# Side-chain changes in an antibody Fv against a bacterial NUDIX hydrolase

The target is a bacterial NUDIX hydrolase: MAAGEPEVVAAGGILIRPGPAGPEVLVVHRPRYDDWSFPKGKQDPGETPEQTARREVGEETGITATLGPYLGVVRYRDHCDQPKVVHYWQMAPGPEPPVAPDDEVDRLLWCAPEAAARLLTYPHDRALLGRLEGHR

The starting Fv, numbered sequentially along each chain: VH: QVQLVQSGAEVKKPGASVKVSCKASGYTFTKYPMHWVRQAPGQGLEWMGRIIPSIGYTKYAPRLQDRVTMTRDTSTSTVYMELSSLRSEDTAVYYCARDAGKYKHGLDVWGQGTTVTVSS VL: DVVMTQSPLSLPVTLGQPASISCKSSQSELADLLLHSLNWFQQRPGQSPRRLIYKGSNRDSGVPDRFSGSGSGTDFTLKISRVEAEDVGVYYCMQGLLYPWTFGQGTRLEIK

Computed backbone of the complex, before any changes:
């Protein structure tokens, strides 16, 4: 029996906060691909997906966030043609302002979910907006 | 104190190339994108492109893409912009400018400018 | 490319009086996000540009409080509440959301 190709495990979060015109979500820009997505990254050895999500959100945004509802997985092949599974949580951000990231992320924006839907590059990321709990 | 110090003025003939340097100090060079903007005499500002210093990735203005190359040397905290096949229209002051990133997004620190004159 | 259109292009002002500069974007589809990437610059004669405003309304460090920015949708404004002699120069808006980044044509402020 041939084994299937192993999936790369990643995790991330959709940070959501109240804003003046309603709830806002945080999207990030990656200069390498010129794309907009949610903060996420690959699992380190010995991590649970929850630990990966918290760490990657902190590293990419500078924000310490509290895990909220689990939003499930997204599966796709990444830009290197590797099969990837990404676990997502809805998250409540702490008070930190976003900081200048490393070379992976160069811009971060808080925006209404409707604006995020127009800005997000990939359909699988746009679909995650429909999974947010509290209908916000 | 954040500073961007550029190389000195250049005089070139049409068809030549010019390479302008921009040395950064007073901050972590690899944490902030670097942009190039030029200004022809009596004219406005034109964005030329940007480089991500840690990984060397570039984005160029489409109308310059065939002629511009941006590079960096992280060991000297220096960015370079090279413009080839120079024309008289390329006569301008060339600026490097740092993108503050994230919540203060935009060009917060500018170099002193490098005058490039292209004359036949 | 996103076009940023400034008006007026020439702005003679009496010392101590207010000044107002308009900047309009051709990008309507992502207009609500343009404000977050909107910068204003001042270029005094013979000098490099200096950023005054980021995110449409936030003053950079060291910028006098007589400068203020505002805007919504595609329309942005820089105001100077009381023009001083040192304010002579050219003012530019810039959008940094979509590549290529683009500047307005500039507004030359002069003292009458």
């Amino acid at each position: 029996m041939a084994a299937g190709e192993p999936e790369v495990v990643a995790a991330g979060g959709i940070l959501i906060r109240p804003g003046p015109a309603g709830p806002e979500v945080l999207v990030v820009h990656r200069p390498r691909y010129d794309d907009w997505s949610f903060p996420k990254g690959k699992q380190d050895p010995g991590e649970t997906p929850e630990q990966t999500a918290r760490r990657e959100v902190g590293e990419e945004t500078g924000i310490t966030a509290t895990l909220g509802p689990y939003l499930g997985v997204v599966r796709y092949r990444d830009h290197c043609d590797q099969p990837k599974v990404v676990h997502y949580w809805q998250m409540a951000p702490g008070p930190e302002p976003p900081v200048a990231p490393d070379d992976e992320v160069d811009r971060l924006l808080w925006c209404a979910p409707e604006a995020a839907a127009r800005l997000l590059t990939y359909p699988h990321d746009r679909a995650l907006l429909g999974r947010l709990e509290g209908h916000r | 104190q954040v500073q961007l110090v550029q190389s000195g003025a250049e005089v070139k003939k049409p068809g030549a190339s010019v390479k302008v340097s921009c040395k950064a100090s007073g901050y972590t060079f690899t944490k902030y994108p670097m942009h190039w903007v030029r200004q022809a005499p009596g004219q406005g500002l034109e964005w030329m492109g940007r480089i991500i210093p840690s990984i060397g990735y570039t984005k160029y203005a489409p109308r310059l893409q065939d002629r511009v190359t941006m590079t960096r040397d992280t060991s000297t905290s220096t960015v370079y912009m090279e413009l080839s096949s120079l024309r008289s229209e390329d006569t301008a002051v060339y600026y490097c400018a740092r993108d503050a990133g994230k919540y203060k997004h935009g060009l917060d620190v500018w170099g002193q400018g490098t005058t490039v004159t292209v004359s036949s | 490319d996103v076009v940023m259109t400034q008006s007026p292009l020439s702005l003679p002002v009496t010392l101590g009086q207010p000044a107002s500069i308009s900047c309009k974007s051709s990008q309507s589809e992502l207009a609500d996000l343009l404000l977050h990437s909107l910068n204003w610059f001042q270029q005094r004669p013979g000098q490099s540009p200096r950023r005054l405003i980021y995110k449409g309304s936030n003053r950079d460090s060291g910028v006098p409080d007589r400068f203020s920015g505002s805007g919504s949708g595609t329309d942005f404004t820089l105001k100077i509440s009381r023009v001083e002699a040192e304010d002579v120069g050219v003012y530019y808006c810039m959008q940094g959301l979509l590549y290529p980044w683009t500047f307005g044509q500039g507004t030359r402020l002069e003292i009458k």

All structures, and all verdicts on binding, are computed rather than measured.

## Round 1: VH Ile52 to Arg

VH Ile52, in CDR-H2, has no assignable contacts, because the starting Fv cannot be placed reliably on the target. Given Arg here, the binder is predicted to bind worse. Its placement stays uncertain, so contacts offer no explanation, and the start remains the parent.

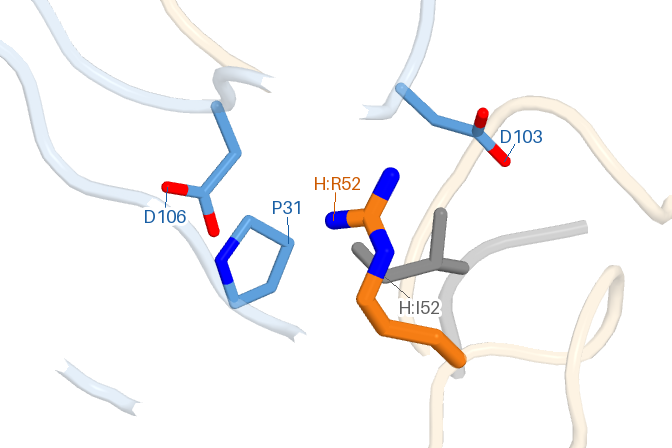
VH Ile52 (gray) to Arg (orange), with target Pro31, Asp103 and Asp106 in blue. Only one of the repeated predictions is pictured each time, with dashes for its possible hydrogen bonds; only those that persist from model to model count as bonds in the text.

## Round 2: VL Gly96 to Asp

VL Gly96 lies in CDR-L3, its contacts likewise unknown. Asp is expected to leave the binder holding on far more tightly. It forms a salt bridge and a backbone hydrogen bond with target Arg107, a pairing that may anchor the Fv. This variant becomes the parent.

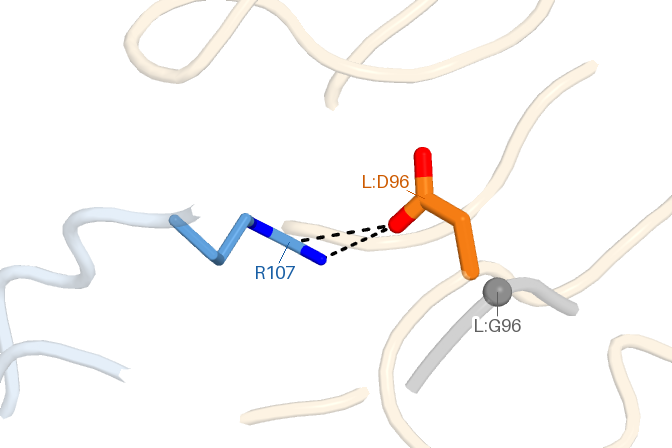
VL Gly96 to Asp, with target Arg107.

## Round 3: VH Lys102 to Tyr

In CDR-H3, VH Lys102 hydrogen-bonds to the backbone of target Glu60, Asp102 and Val105, and pairs with the charge of Asp102. The Tyr variant's predicted grip loosens. The ring lies against target Ala100, Pro101 and Asp106 through Leu108, apparently a poor trade for those polar bonds. Lys stays.

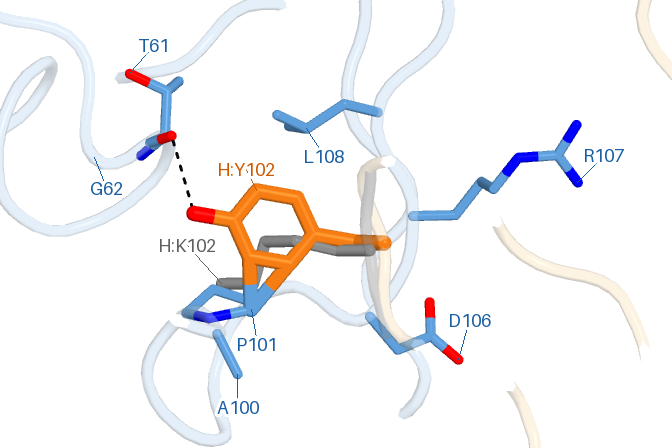
VH Lys102 to Tyr, with target Ala100, Pro101 and Leu108.

## Round 4: VH Tyr103 to Phe

Next along the loop, VH Tyr103 hydrogen-bonds to the target's Thr61 backbone and touches Glu96 through Ala100, plus Leu108. The change is computed to be about neutral. Phe contacts target Ile63 and Leu108 without that bond, suggesting the hydroxyl is dispensable. The parent keeps Tyr.

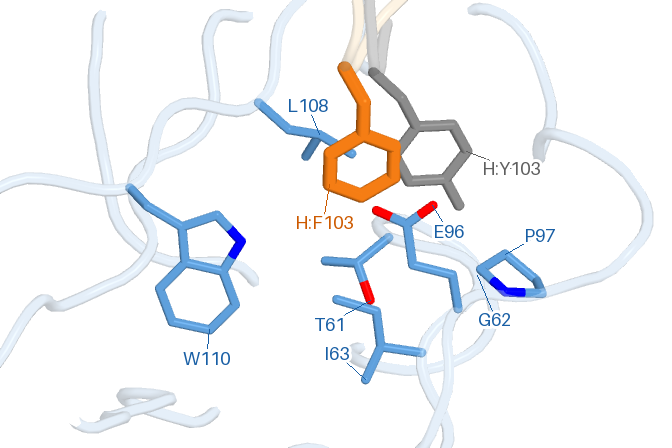
VH Tyr103 to Phe, with target Thr61, Ile63 and Leu108.

## Round 5: VL Ser37 to Ile

VL Ser37, in CDR-L1, hydrogen-bonds to target Arg107. With Ile, the Fv is predicted to bind better. Ile only grazes target Arg107 and Leu109, while VH His105 gains a hydrogen bond to the target's Leu108 backbone. The spot may prefer a nonpolar side chain, and Ile is carried forward.

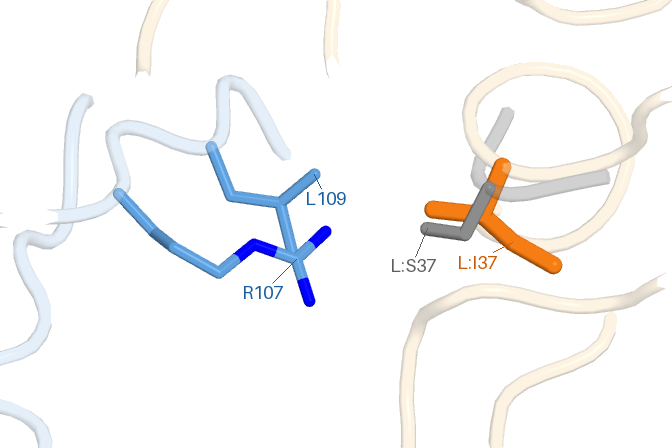
VL Ser37 to Ile, with target Arg107 and Leu109.

## Round 6: VH Tyr103 to Arg

VH Tyr103 still bonds to target Thr61 and rests against Glu96, Pro97, Ala100 and Leu108. Arg is expected to weaken binding, despite hydrogen bonds to the target's Thr61 and Pro97 backbone and a salt bridge with Glu96. Since Phe is tolerated, an aromatic ring seems to matter more than extra polar bonds. Tyr stays.

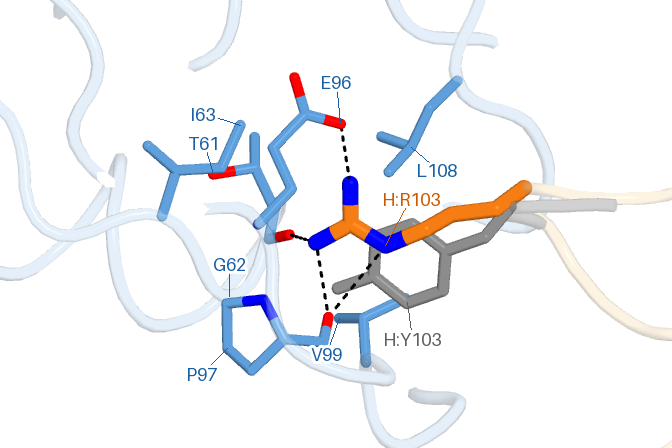
VH Tyr103 to Arg, with target Thr61, Glu96 and Pro97.

## Round 7: VL Asp96 to Trp

VL Asp96 holds target Arg107 through both charge and backbone. With Trp, the modelled grip loosens. Trp keeps the backbone bond and leans on target Arg107 and Leu109, which apparently cannot make up for the lost salt bridge. The change is dropped.

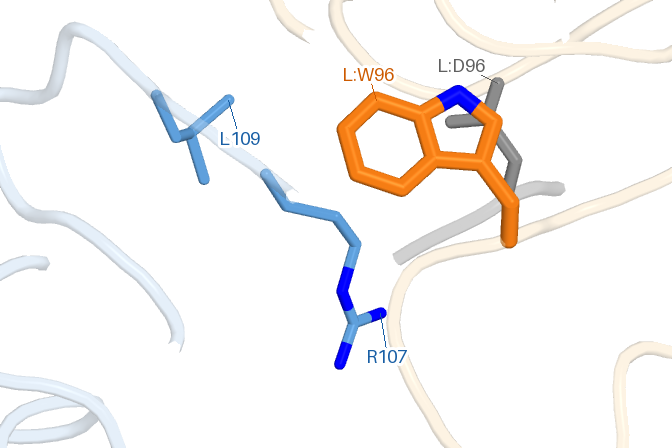
VL Asp96 to Trp, with target Arg107 and Leu109.

## Round 8: VL Ile37 to Phe

VL Ile37 makes only glancing contact with target Arg107 and Leu109. The prediction for Phe is favorable. It packs against both and reaches target Trp36, plausibly filling space that Ile leaves open. Elsewhere, VH Arg50 gains a hydrogen bond to the target's Pro31 backbone, and VH Asp99 a salt bridge with target Arg107. Phe joins the parent.

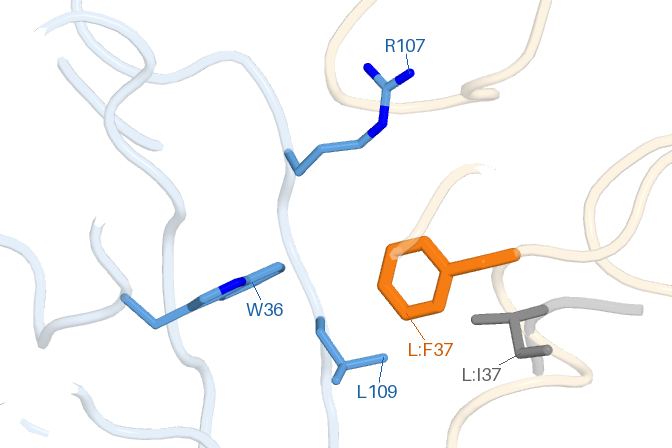
VL Ile37 to Phe, with target Trp36, Arg107 and Leu109.

## Round 9: VH Lys102 to Leu

VH Lys102 donates hydrogen bonds to the target backbone at Glu60, Asp102 and Val105. Given Leu, the binder is predicted to bind far worse. Leu touches target Thr61, Pro101 and Val105 through Leu108 but cannot make those bonds. As with Tyr, hydrophobic bulk seems ill suited to a site lined with backbone carbonyls. Lys is retained.

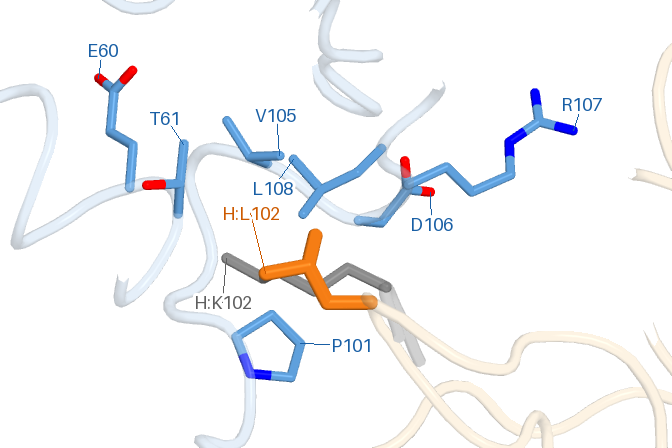
VH Lys102 to Leu, with target Glu60, Thr61 and Val105.

## Round 10: VH Arg50 to Phe and VL Phe37 to Trp

VH Arg50, in CDR-H2, bonds to the target's Pro31 backbone, and VL Phe37 covers target Trp36, Arg107 and Leu109. Together, the changes are expected to leave binding much weaker. VL Trp37 keeps the same partners, but VH Phe50 finds no lasting contact, and VH Tyr57 loses its hydrogen bond to target Arg32. The VH losses may be responsible, though neither change is tested alone. Both are dropped.

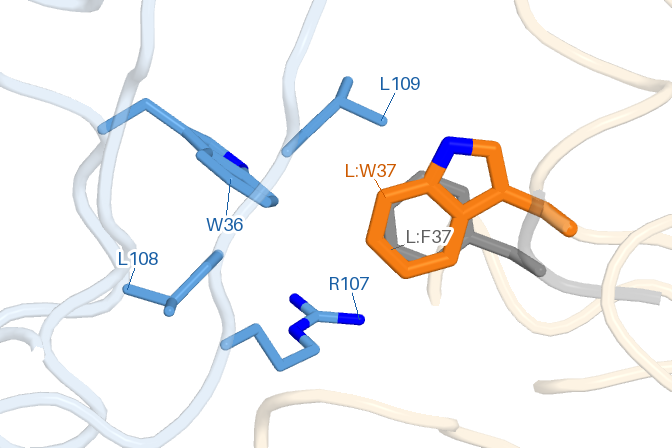
VL Phe37 to Trp, with target Trp36, Arg107 and Leu109.

## Round 11: VH Pro33 to Ile and VH Ile55 to Asp

Neither VH Pro33 in CDR-H1 nor VH Ile55 in CDR-H2 touches the target consistently. The double variant's predicted grip tightens. VH Ile33 meets target Pro31, Asp103 and Asp106, VH Asp55 forms a salt bridge with target Arg32, and VH residues 52 to 54 engage target Asp103. Added packing, charge pairing or both could explain the gain. Both changes enter the parent.

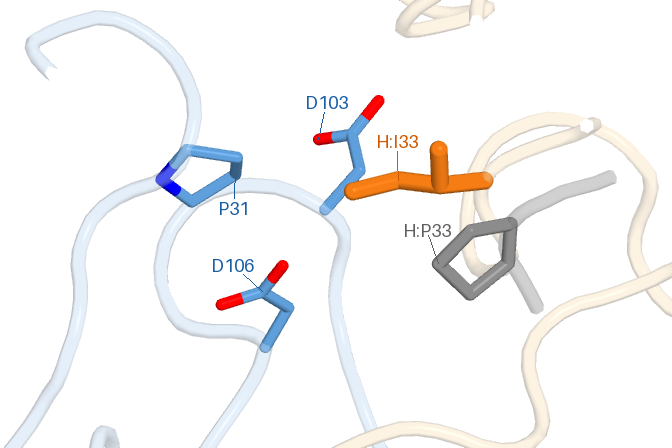
VH Pro33 to Ile, with target Pro31, Asp103 and Asp106.

## Round 12: VH Ala100 to Leu and VL Asp96 to Glu

VH Ala100, in CDR-H3, has no stable contact, and VL Asp96 now makes only its backbone bond to target Arg107. The pair has essentially no computed effect. VH Leu100 also finds no partner, while VL Glu96 forms a salt bridge with target Arg107, suggesting either acid serves. The parent is unchanged.

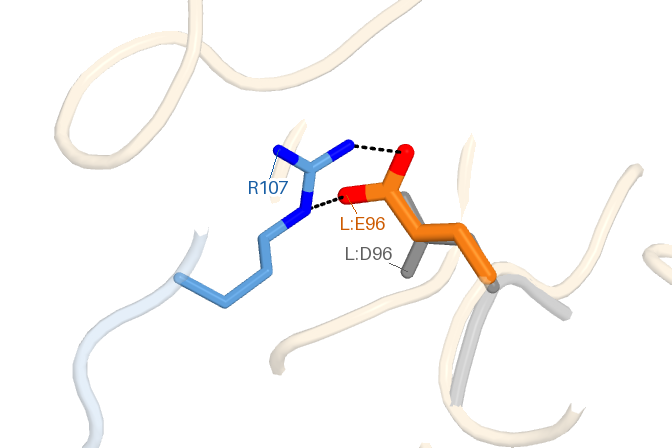
VL Asp96 to Glu, with target Arg107.

## Round 13: VL Asp96 to Trp

This change returns in a parent where VL Asp96 has just the backbone bond to target Arg107. With Trp, the Fv is predicted to bind far worse. Trp keeps that bond and lies against target Arg107, but VH Pro53 and VH Ser54 lose contacts with target Asp103. Replacing an acid with a bulky ring may shift the wider interface. Asp stays.

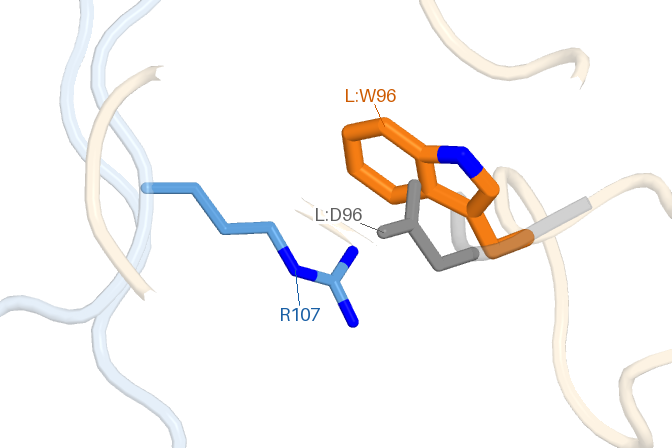
VL Asp96 to Trp, with target Arg107.

## Round 14: VH Lys102 to Ser

VH Lys102 now hydrogen-bonds to the backbone of target Glu59 and Glu60, and its own backbone pairs with target Asp106 and Leu108. Ser is expected to leave binding about as tight. It keeps the backbone bond to target Leu108 and sits along Val105 through Leu108. The positive charge thus seems dispensable if the replacement is small and polar, at least in this parent. Lys is kept.

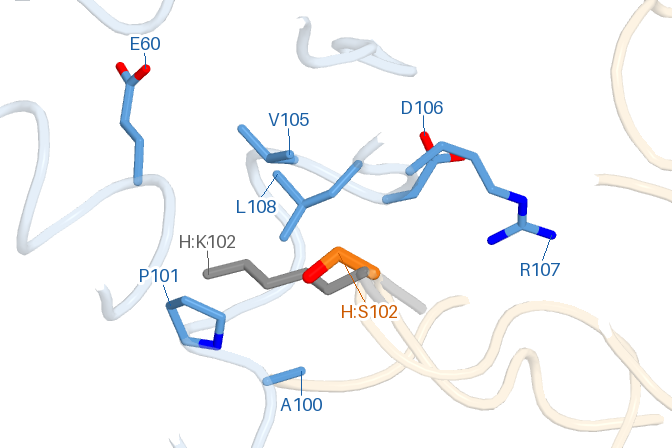
VH Lys102 to Ser, with target Glu60 and Val105 through Leu108.

## Round 15: VH Ile33 to Lys and VL His36 to Ile

VH Ile33 contacts target Pro31, Asp103 and Asp106, while VL His36, in CDR-L1, touches target Leu109. The variant's modelled grip loosens. VL Ile36 preserves its contact, and VH Lys33 forms a salt bridge with target Asp106 but sits near the positive Arg107. Repulsion may contribute, though the two changes cannot be separated. Neither is kept.

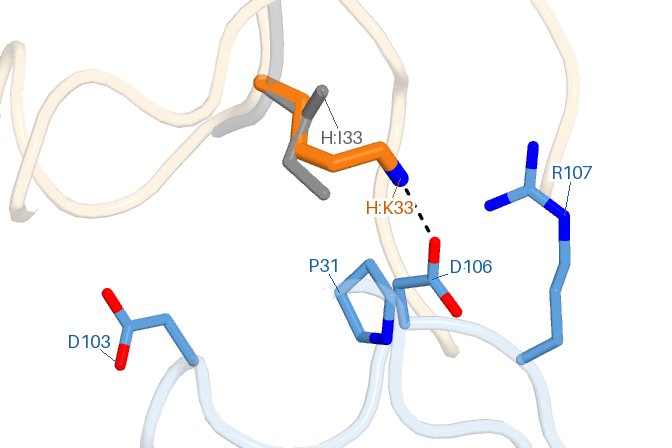
VH Ile33 to Lys, with target Pro31, Asp106 and Arg107.

## Round 16: VL Asp32 to Ser and VL Phe37 to Tyr

In CDR-L1, VL Asp32 forms a salt bridge with target Arg118, and VL Phe37 rests on target Trp36, Arg107 and Leu109. The prediction is strongly unfavorable. VL Ser32 makes no lasting contact, and VL Tyr37 gains a hydrogen bond to the target's Leu108 backbone but loses Trp36. Either loss could be to blame, and the parent stands.

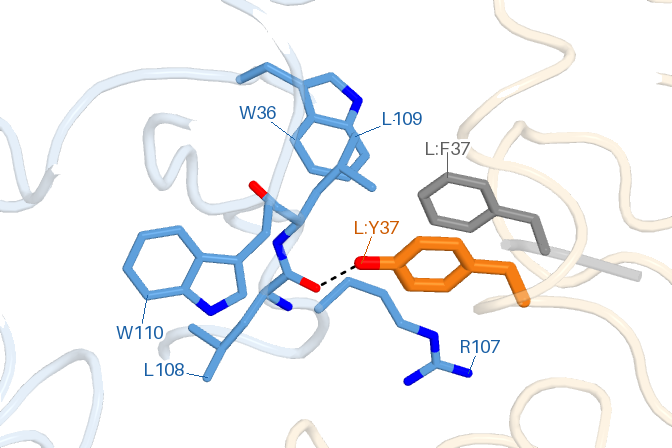
VL Phe37 to Tyr, with target Trp36 and Arg107 through Leu109.

## The resulting design

The best design is the round 11 variant, predicted to bind far better than the start and with a confidently modelled interface. It carries VH Pro33 to Ile, VH Ile55 to Asp, VL Ser37 to Phe and VL Gly96 to Asp.

Its sequence: VH: QVQLVQSGAEVKKPGASVKVSCKASGYTFTKYIMHWVRQAPGQGLEWMGRIIPSDGYTKYAPRLQDRVTMTRDTSTSTVYMELSSLRSEDTAVYYCARDAGKYKHGLDVWGQGTTVTVSS VL: DVVMTQSPLSLPVTLGQPASISCKSSQSELADLLLHFLNWFQQRPGQSPRRLIYKGSNRDSGVPDRFSGSGSGTDFTLKISRVEAEDVGVYYCMQDLLYPWTFGQGTRLEIK

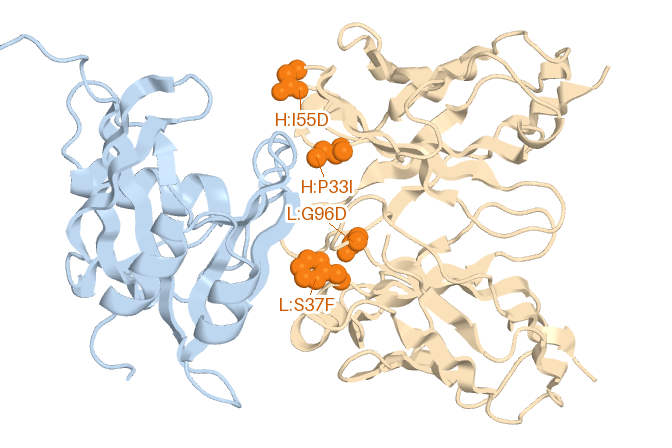
The final complex, with the target pale blue, the binder pale orange and side chains that differ from the start as orange spheres.

## What this target wants from a binder

The predictions favor an interface built around the target strand from Asp106 to Leu109. They call for an acid at VL 96 beside target Arg107, and Phe at VL 37 against target Trp36, Arg107 and Leu109. In CDR-H3, they favor Lys or Ser at VH 102, its backbone paired with the strand, and an aromatic ring at VH 103.

Around this core, VH Ile33 and VH Asp55 are favored as a pair, engaging the target's Pro31, Arg32 and Asp103. VH Arg50 and VL Asp32 look worth keeping, though that evidence comes only from double changes.

The predictions argue against Trp at VL 96, hydrophobic bulk at VH 102 and Arg at VH 103. Less certainly, since each comes with a second change, they also disfavor Lys at VH 33 and Trp or Tyr at VL 37.